Substitutions in an antibody Fv against a head-to-tail stopper

The target was the head-to-tail stopper from unclassified Caudoviricetes: MSRGEPVIVHRGPRYDRFGNTIDGGGDVTVRGVVAPGAASRWAESVRDGRSIAYTVFITGQPRDIDTGDAVAIGADDLVTIRDARELSIVVNDWRSPWTARRGLELVALGGVG

The starting Fv, with heavy chain (HC) and light chain (LC) each numbered sequentially, was: VH: EVQLVESGGGLVQPGGSLRLSCAASGFTVSSYYMSWVRQAPGKGLEWVSVITDDGGIYYADSVKGRFTISRHNSKNTLYLQMNSLRAEDTAVYYCARDDEDGQVWGQGTTVTVSS VL: DIVMTQSPSFLSASVGDRVTITCRASQGGFTIIAWYQQKPGKAPKLLIYATSDLASGVPSRFSGSGSGTEFTLTISSLQPEDFATYYCQQDNKESVPTFGQGTKLEIK

Folding the sequences together gives this model.
């Protein structure tokens, strides 16, 4: 695989401020470059005492590998990497100050149910 | 057709100044990350400076305080003002546009700093 | 700054060979890599971005891989137009982009 490895995102439902469902959620698979532990100073700064299992980099718009559809990933979602347990995440909109490269940095944290 | 053409290189004494230009066609320079990258004779590539699409400006430590990147929107041109030039600034200077999935490079312009 | 070290610095190969060039970063954890091809007297050409993604118009015989501190560019079947110097470049949000010292790929 030339573009990273599969990461399963367990997406929760999303609501507007009036309680209407915007997005029903559900599992999708995206591709990401996975590093064990903290891969950046930002990752260390956001763990808040929890262990970091993985840091995931997704370049550009995350997309469902099966459909090609754009995928929203947020702080209430969980991830599964390499068939491990579901992990909570902290999401950073990754943006190089030097190049036009953009994407998401996901910090997958240990100790969440 | 997208093109970048550098000019303004030449021979200059240490301590001197030069202004490099990068004329763009086929796109608007202010809409993109625009960079200067240099290559000393027989050496590898060195990133020099960037001006981002939202106006952020960054420099390599080796040129901070001596070089100034800028752009002129009505002329659609990127500039590099080089002051207090040193022998180690001798290089071919390229301008480049950076996209998420691609790049456009100019042909380069040669700067030689020598007594 | 992150120092990028390429291996080998010089490589001699024949048309049709499989070629692998390695780039190692001085700091671990992550790094997104770009690979460039440069022919004499020409500007560099982007081959690979985001470690493994082919740039537009680049032949599929080029591939990139790696993670952490070690990254590779592979040419699966070398063609006459592939004899050039190759550079890796790190790209991360926390430091200036830096290039490897280059690998010159020559005939035989």
């Amino acid at each position: 695989m030339s573009r990273g490895e599969p990461v399963i995102v367990h997406r929760g439902p999303r609501y507007d401020r009036f309680g209407n469902t915007i997005d029903g959620g559900g599992d999708v698979t995206v591709r990401g470059v996975v590093a064990p532990g903290a891969a950046s100073r930002w990752a260390e700064s956001v763990r808040d005492g929890r262990s970091i299992a993985y840091t995931v980099f997704i370049t550009g718009q995350p997309r469902d590998i099966d459909t090609g559809d754009a995928v929203a990933i947020g702080a209430d979602d969980l991830v599964t990497i390499r068939d491990a347990r579901e992990l909570s995440i902290v999401v950073n909109d990754w943006r190089s100050p030097w190049t036009a490269r953009r994407g998401l940095e996901l910090v997958a944290l240990g100790g969440v149910g | 057709e997208v093109q970048l053409v550098e000019s303004g290189g030449g021979l200059v004494q240490p301590g001197g100044s030069l202004r490099l230009s990068c004329a763009a066609s086929g796109f608007t320079v202010s809409s993109y990350y625009m960079s200067w990258v240099r290559q000393a004779p027989g050496k590898g590539l060195e990133w020099v400076s960037v001006i981002t699409d939202d106006g952020g400006i960054y420099y390599a430590d080796s040129v901070k305080g001596r070089f100034t990147i800028s752009r002129h929107n009505s002329k659609n041109t990127l500039y590099l003002q080089m002051n207090s030039l040193r022998a180690e600034d001798t290089a071919v200077y390229y301008c480049a546009r950076d996209d998420e999935d691609g790049q456009v490079w100019g042909q380069g312009t040669t700067v030689t700093v020598s007594s | 700054d992150i120092v990028m070290t390429q291996s080998p610095s010089f490589l001699s190969a024949s048309v049709g060979d499989r070629v692998t060039i390695t780039c190692r970063a001085s700091q671990g954890g992550f790094t997104i890599i770009a690979w460039y091809q440069q022919k004499p007297g020409k500007a560099p050409k982007l081959l690979i971005y985001a470690t493994s993604d082919l740039a537009s118009g680049v032949p599929s015989r080029f591939s990139g891989s790696g993670s952490g501190t070690e990254f590779t560019l592979t040419i699966s079947s070398l063609q006459p137009e592939d004899f050039a110097t190759y550079y890796c470049q790190q790209d991360n949000k926390e430091s200036v982009p830096t290039f490897g010292q280059g690998t010159k790929l020559e005939i035989k």

Every structure and binding outcome here came from computation, not experiment.

1. The first mutant had isoleucine in place of LC Phe30, a CDR-L1 residue resting against target Phe57. The modelled complex seemed more loosely bound than the start. No reliable pose emerged, so it was only a guess that the branched side chain could not replace the flat ring.

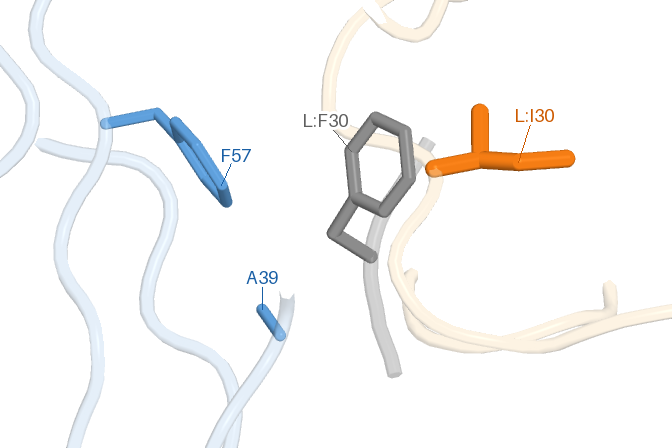
Isoleucine in place of LC Phe30, overlaid on the earlier pose near target Ala39 and Phe57, with the old side chain gray, the new orange and target residues blue. Only one of the repeated predictions is pictured each time, with dashes for its possible hydrogen bonds; only those that persist from model to model count as bonds in the text.

2. Tryptophan went in place of LC Asp53 in CDR-L2, which grazed target Arg3 and Thr59. The computed verdict was detrimental. This mutant could not be placed reliably either, though added bulk or lost negative charge near the arginine may have mattered.

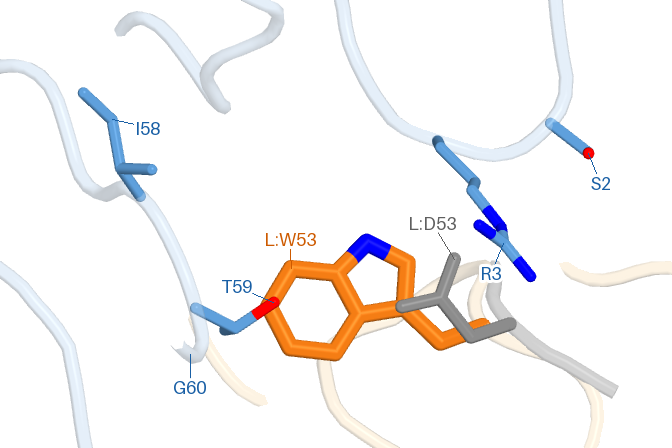
Tryptophan in place of LC Asp53, overlaid on the earlier pose near target Arg3 and Thr59.

3. CDR-L1 received tyrosine in place of LC Gly29, which brushed target Ala39, and leucine in place of LC Thr31, which had no consistent contact. Affinity was estimated to be higher than the start's, and this became the working design. The tyrosine lay against target Ala35, the leucine found no steady partner, and LC Phe30 reached target Val33. New aromatic surface was a plausible cause, but neither substitution was tested alone.

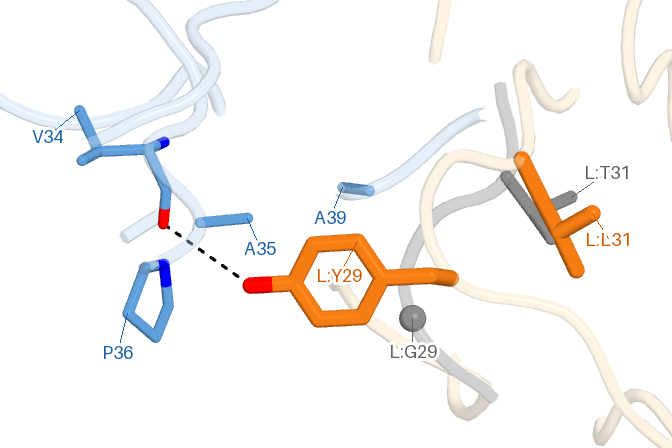
Tyrosine in place of LC Gly29 and leucine in place of LC Thr31 near target Ala35 and Ala39, with the old binder overlaid on the new pose.

4. CDR-L3 received serine in place of LC Asn92, which had no steady contact, and proline in place of LC Lys93, which touched target Phe57 and Trp94 and salt-bridged target Glu105. The prediction was impaired binding relative to the working design. Serine only skimmed target Trp98, while proline kept just the Trp94 contact. The missing salt bridge probably hurt, though the pairing left the blame uncertain.

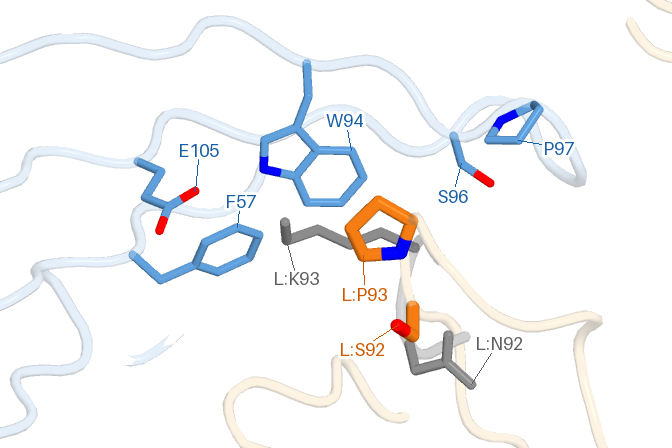
Serine in place of LC Asn92 and proline in place of LC Lys93, with target Phe57, Trp94 and Glu105.

5. Phenylalanine went in place of LC Ser52, a CDR-L2 residue just within reach of target Ser2 and Arg3. Predicted binding went up, and the substitution joined the working design. The ring packed against both residues, and the LC Ala50 backbone gained a hydrogen bond to target Thr59. A broad ring probably covered the target's N-terminal segment better than little serine could.

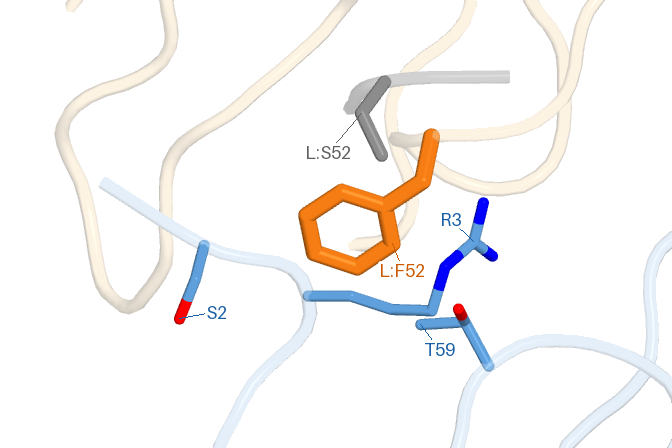
Phenylalanine in place of LC Ser52, with target Ser2, Arg3 and Thr59.

6. Next came glutamate in place of LC Asn92, by then lightly touching target Trp94, Ser96 and Pro97. Modelled binding worsened. Glutamate held no steady contact, so it may have brought a charge to the interface edge with nothing to compensate for it.

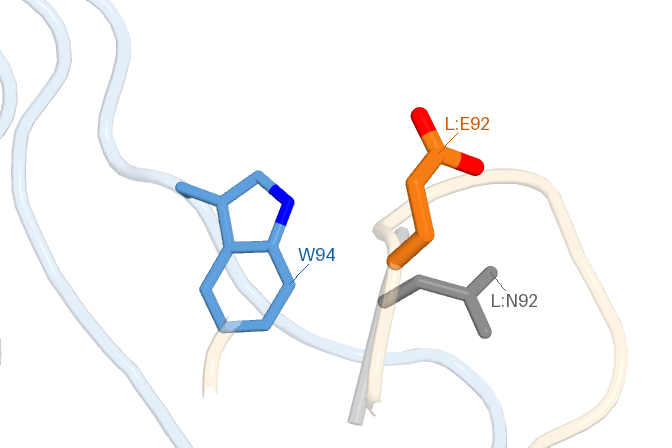
Glutamate in place of LC Asn92, with target Trp94.

7. This mutant combined aspartate in place of HC Gly102 (CDR-H3) with serine in place of LC Tyr49 (framework). The glycine had grazed target Arg101, and the tyrosine had packed against it. The predicted complex seemed looser. Aspartate found no stable partner, serine made a backbone-mediated hydrogen bond with that arginine, and HC Asp99 lost its own. Removing the ring was a plausible cost, though the two effects were not separated.

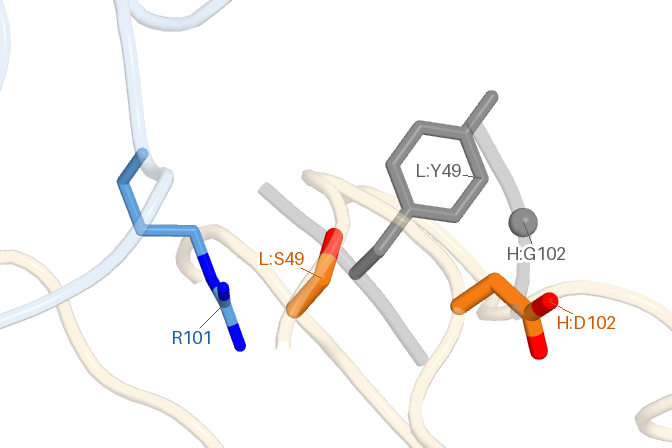
Aspartate in place of HC Gly102 and serine in place of LC Tyr49, with target Arg101.

8. Methionine went in place of LC Ile32 in CDR-L1, which sat against target Thr59 and Trp94. The calculation judged it inconsequential, and isoleucine stayed. Methionine kept both contacts and added target Phe57 and Arg101, but LC Ala50 lost its hydrogen bond. Gains and losses may have cancelled.

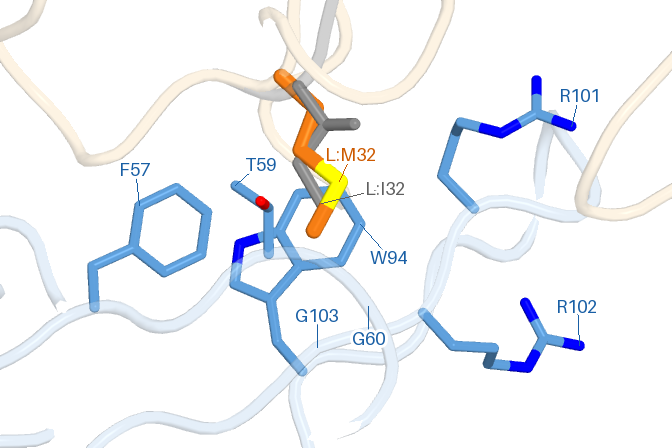
Methionine in place of LC Ile32, with target Phe57, Thr59, Trp94 and Arg101.

9. Tryptophan was tried in place of LC Phe52, which covered target Ser2 and Arg3. Estimated affinity was close to that of the working design, which kept phenylalanine. The larger ring met the same two residues, suggesting that extra size offered little here.

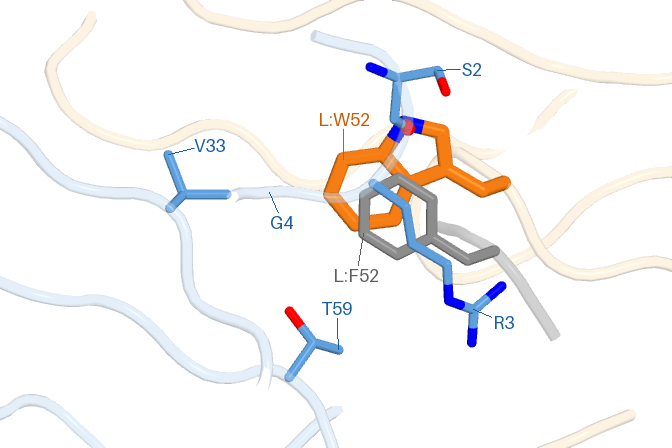
Tryptophan in place of LC Phe52, with target Ser2, Arg3 and Gly4.

10. Arginine went in place of LC Tyr49, the framework ring leaning on target Arg101. The model reported impaired binding. As with serine, packing gave way to a backbone-mediated hydrogen bond. Both results suggested that the target's arginine preferred an aromatic neighbour, and a like charge may have added to the cost here.

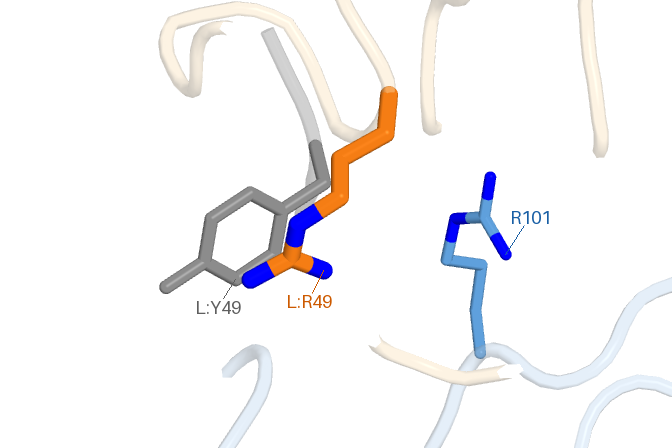
Arginine in place of LC Tyr49, with target Arg101.

11. Glutamine in place of LC Phe52 changed the side chain lying over target Ser2 and Arg3. Predicted binding went down. Only the Arg3 contact survived, probably because a flexible polar chain offered less flat surface than a ring.

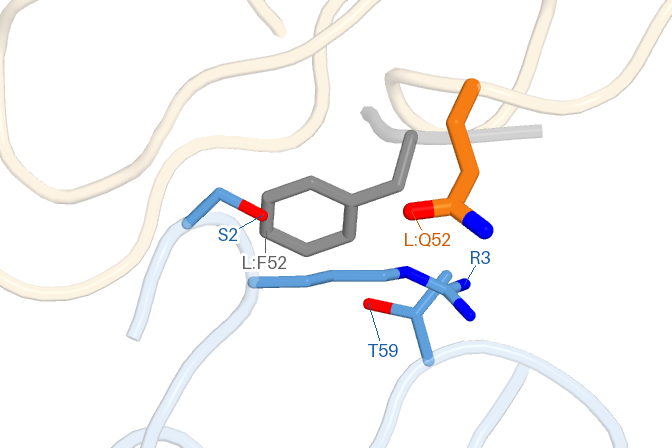
Glutamine in place of LC Phe52, with target Ser2, Arg3 and Thr59.

12. Phenylalanine went in place of LC Asn92, at the fringe of target Trp94, Ser96 and Pro97. Computed binding worsened. The ring merely brushed target Ala39. Like serine and glutamate, it found no firm partner, so asparagine may have suited the loop's shape, although the contacts did not establish that.

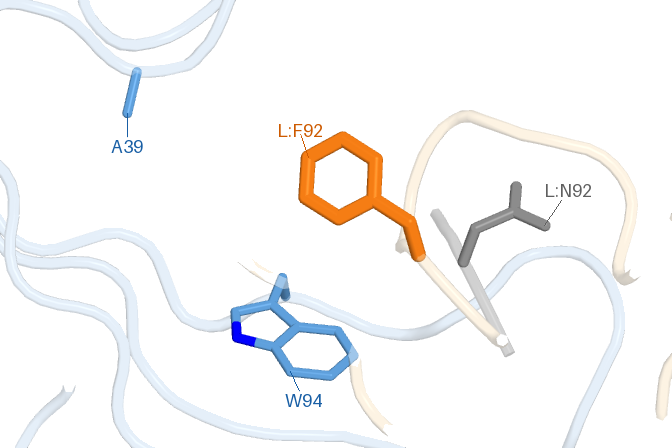
Phenylalanine in place of LC Asn92, with target Ala39 and Trp94.

13. Tyrosine was tried in place of LC Phe52, the ring against target Ser2 and Arg3. The modelled complex seemed more tightly bound, and this became the working design. Tyrosine touched the same residues, so the contacts did not explain the gain. Its hydroxyl may have suited the polar surroundings.

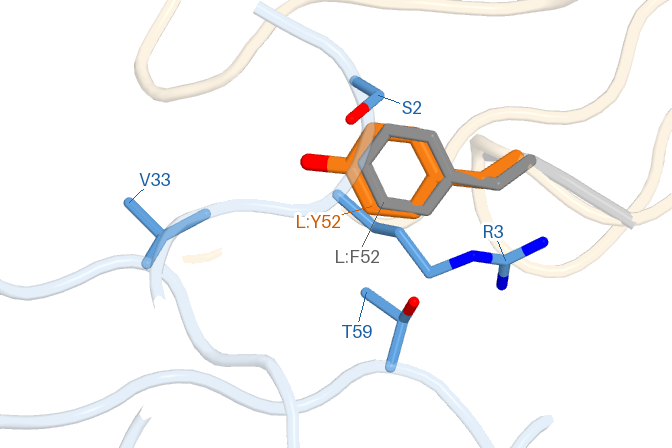
Tyrosine in place of LC Phe52, with target Ser2, Arg3, Val33 and Thr59.

14. Leucine went in place of LC Phe30, by then nestled among target Phe57, Thr59, Trp94, Gly103, Leu104 and Glu105. The predicted effect was detrimental. Leucine reached only target Val33 and Phe57. Together with the isoleucine mutant, this implied that the patch needed a ring's breadth as well as hydrophobicity.

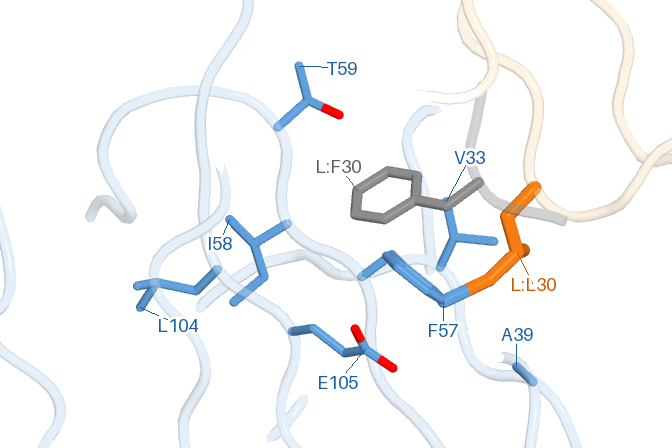
Leucine in place of LC Phe30, with target Val33, Phe57, Thr59, Leu104 and Glu105.

15. Glutamate went in place of LC Lys93, which lay along target Trp94 and paired with target Glu105. The estimated affinity was far lower than the working design's. Glutamate kept the tryptophan contact and hydrogen-bonded to the target's Asn92, but sat close to Glu105. Turning a salt bridge into repulsion probably outweighed the new bond.

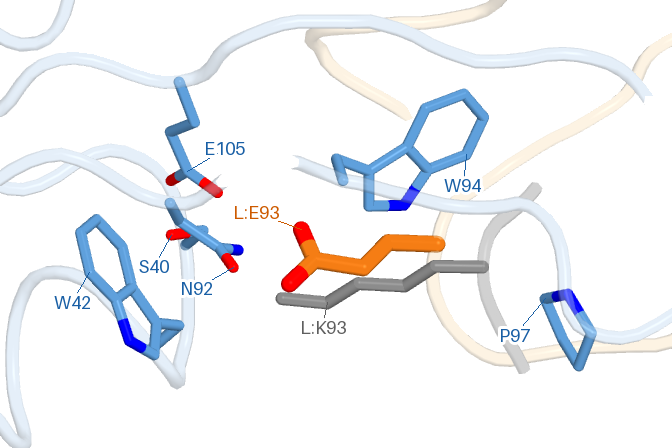
Glutamate in place of LC Lys93, with target Asn92, Trp94 and Glu105.

16. Leucine in place of HC Val50, a CDR-H2 residue against target Trp98, was combined with glutamate in place of LC Lys93, the partner of target Trp94 and Glu105. The prediction was severely impaired binding. No dependable pose was obtained. Since the charge reversal alone had already caused a large drop, leucine's effect remained unknown.

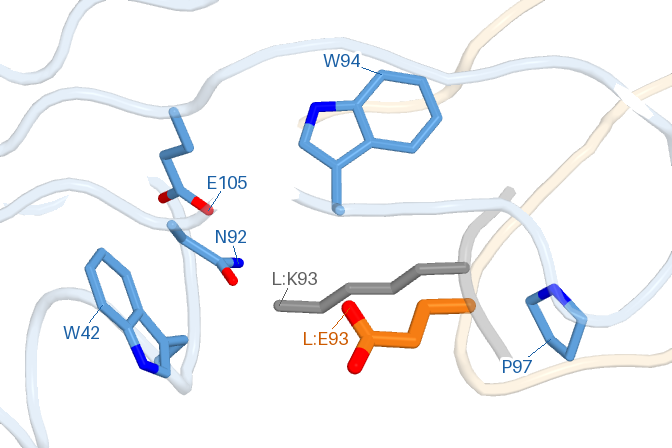
Glutamate in place of LC Lys93, with target Trp42, Asn92, Trp94, Pro97 and Glu105.

The best design overall was mutant 13: VH: EVQLVESGGGLVQPGGSLRLSCAASGFTVSSYYMSWVRQAPGKGLEWVSVITDDGGIYYADSVKGRFTISRHNSKNTLYLQMNSLRAEDTAVYYCARDDEDGQVWGQGTTVTVSS VL: DIVMTQSPSFLSASVGDRVTITCRASQGYFLIIAWYQQKPGKAPKLLIYATYDLASGVPSRFSGSGSGTEFTLTISSLQPEDFATYYCQQDNKESVPTFGQGTKLEIK

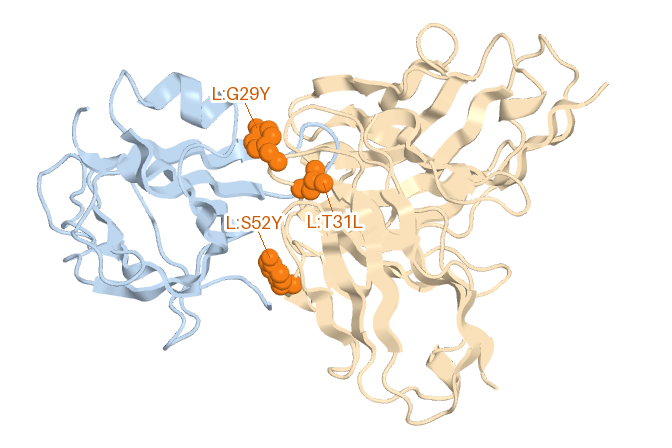
The whole final complex, with the target pale blue, the binder pale orange and side chains differing from the start as orange spheres.

It carried tyrosine in place of LC Gly29, leucine in place of LC Thr31 and tyrosine in place of LC Ser52. Its predicted binding was far better than the start's, with moderate confidence in the modelled interface.

The predictions favored aromatic side chains at LC 30, where phenylalanine covered the target's strands around Phe57 and Trp94, and at LC 52, where tyrosine did best against target Ser2 and Arg3. LC Tyr29, tested only alongside LC Leu31, ended up against target Ala39, Ser40, Phe57 and Glu105. The predictions also favored keeping LC Lys93 opposite target Glu105, along with LC Tyr49, Asp53 and Asn92, while LC 32 accepted isoleucine or methionine.

The rest of the modelled interface was largely untested. HC Tyr33, Trp47, Val50 and Tyr58 and LC Val96 and Pro97 surrounded target Trp98, HC Asp98 salt-bridged target Arg101, and LC Asp91 hydrogen-bonded to target Ser96 and Thr99. The predictions argued against branched aliphatic residues at LC 30, serine or glutamine at LC 52, tryptophan at LC 53, arginine at LC 49 and, most strongly, a negative charge at LC 93.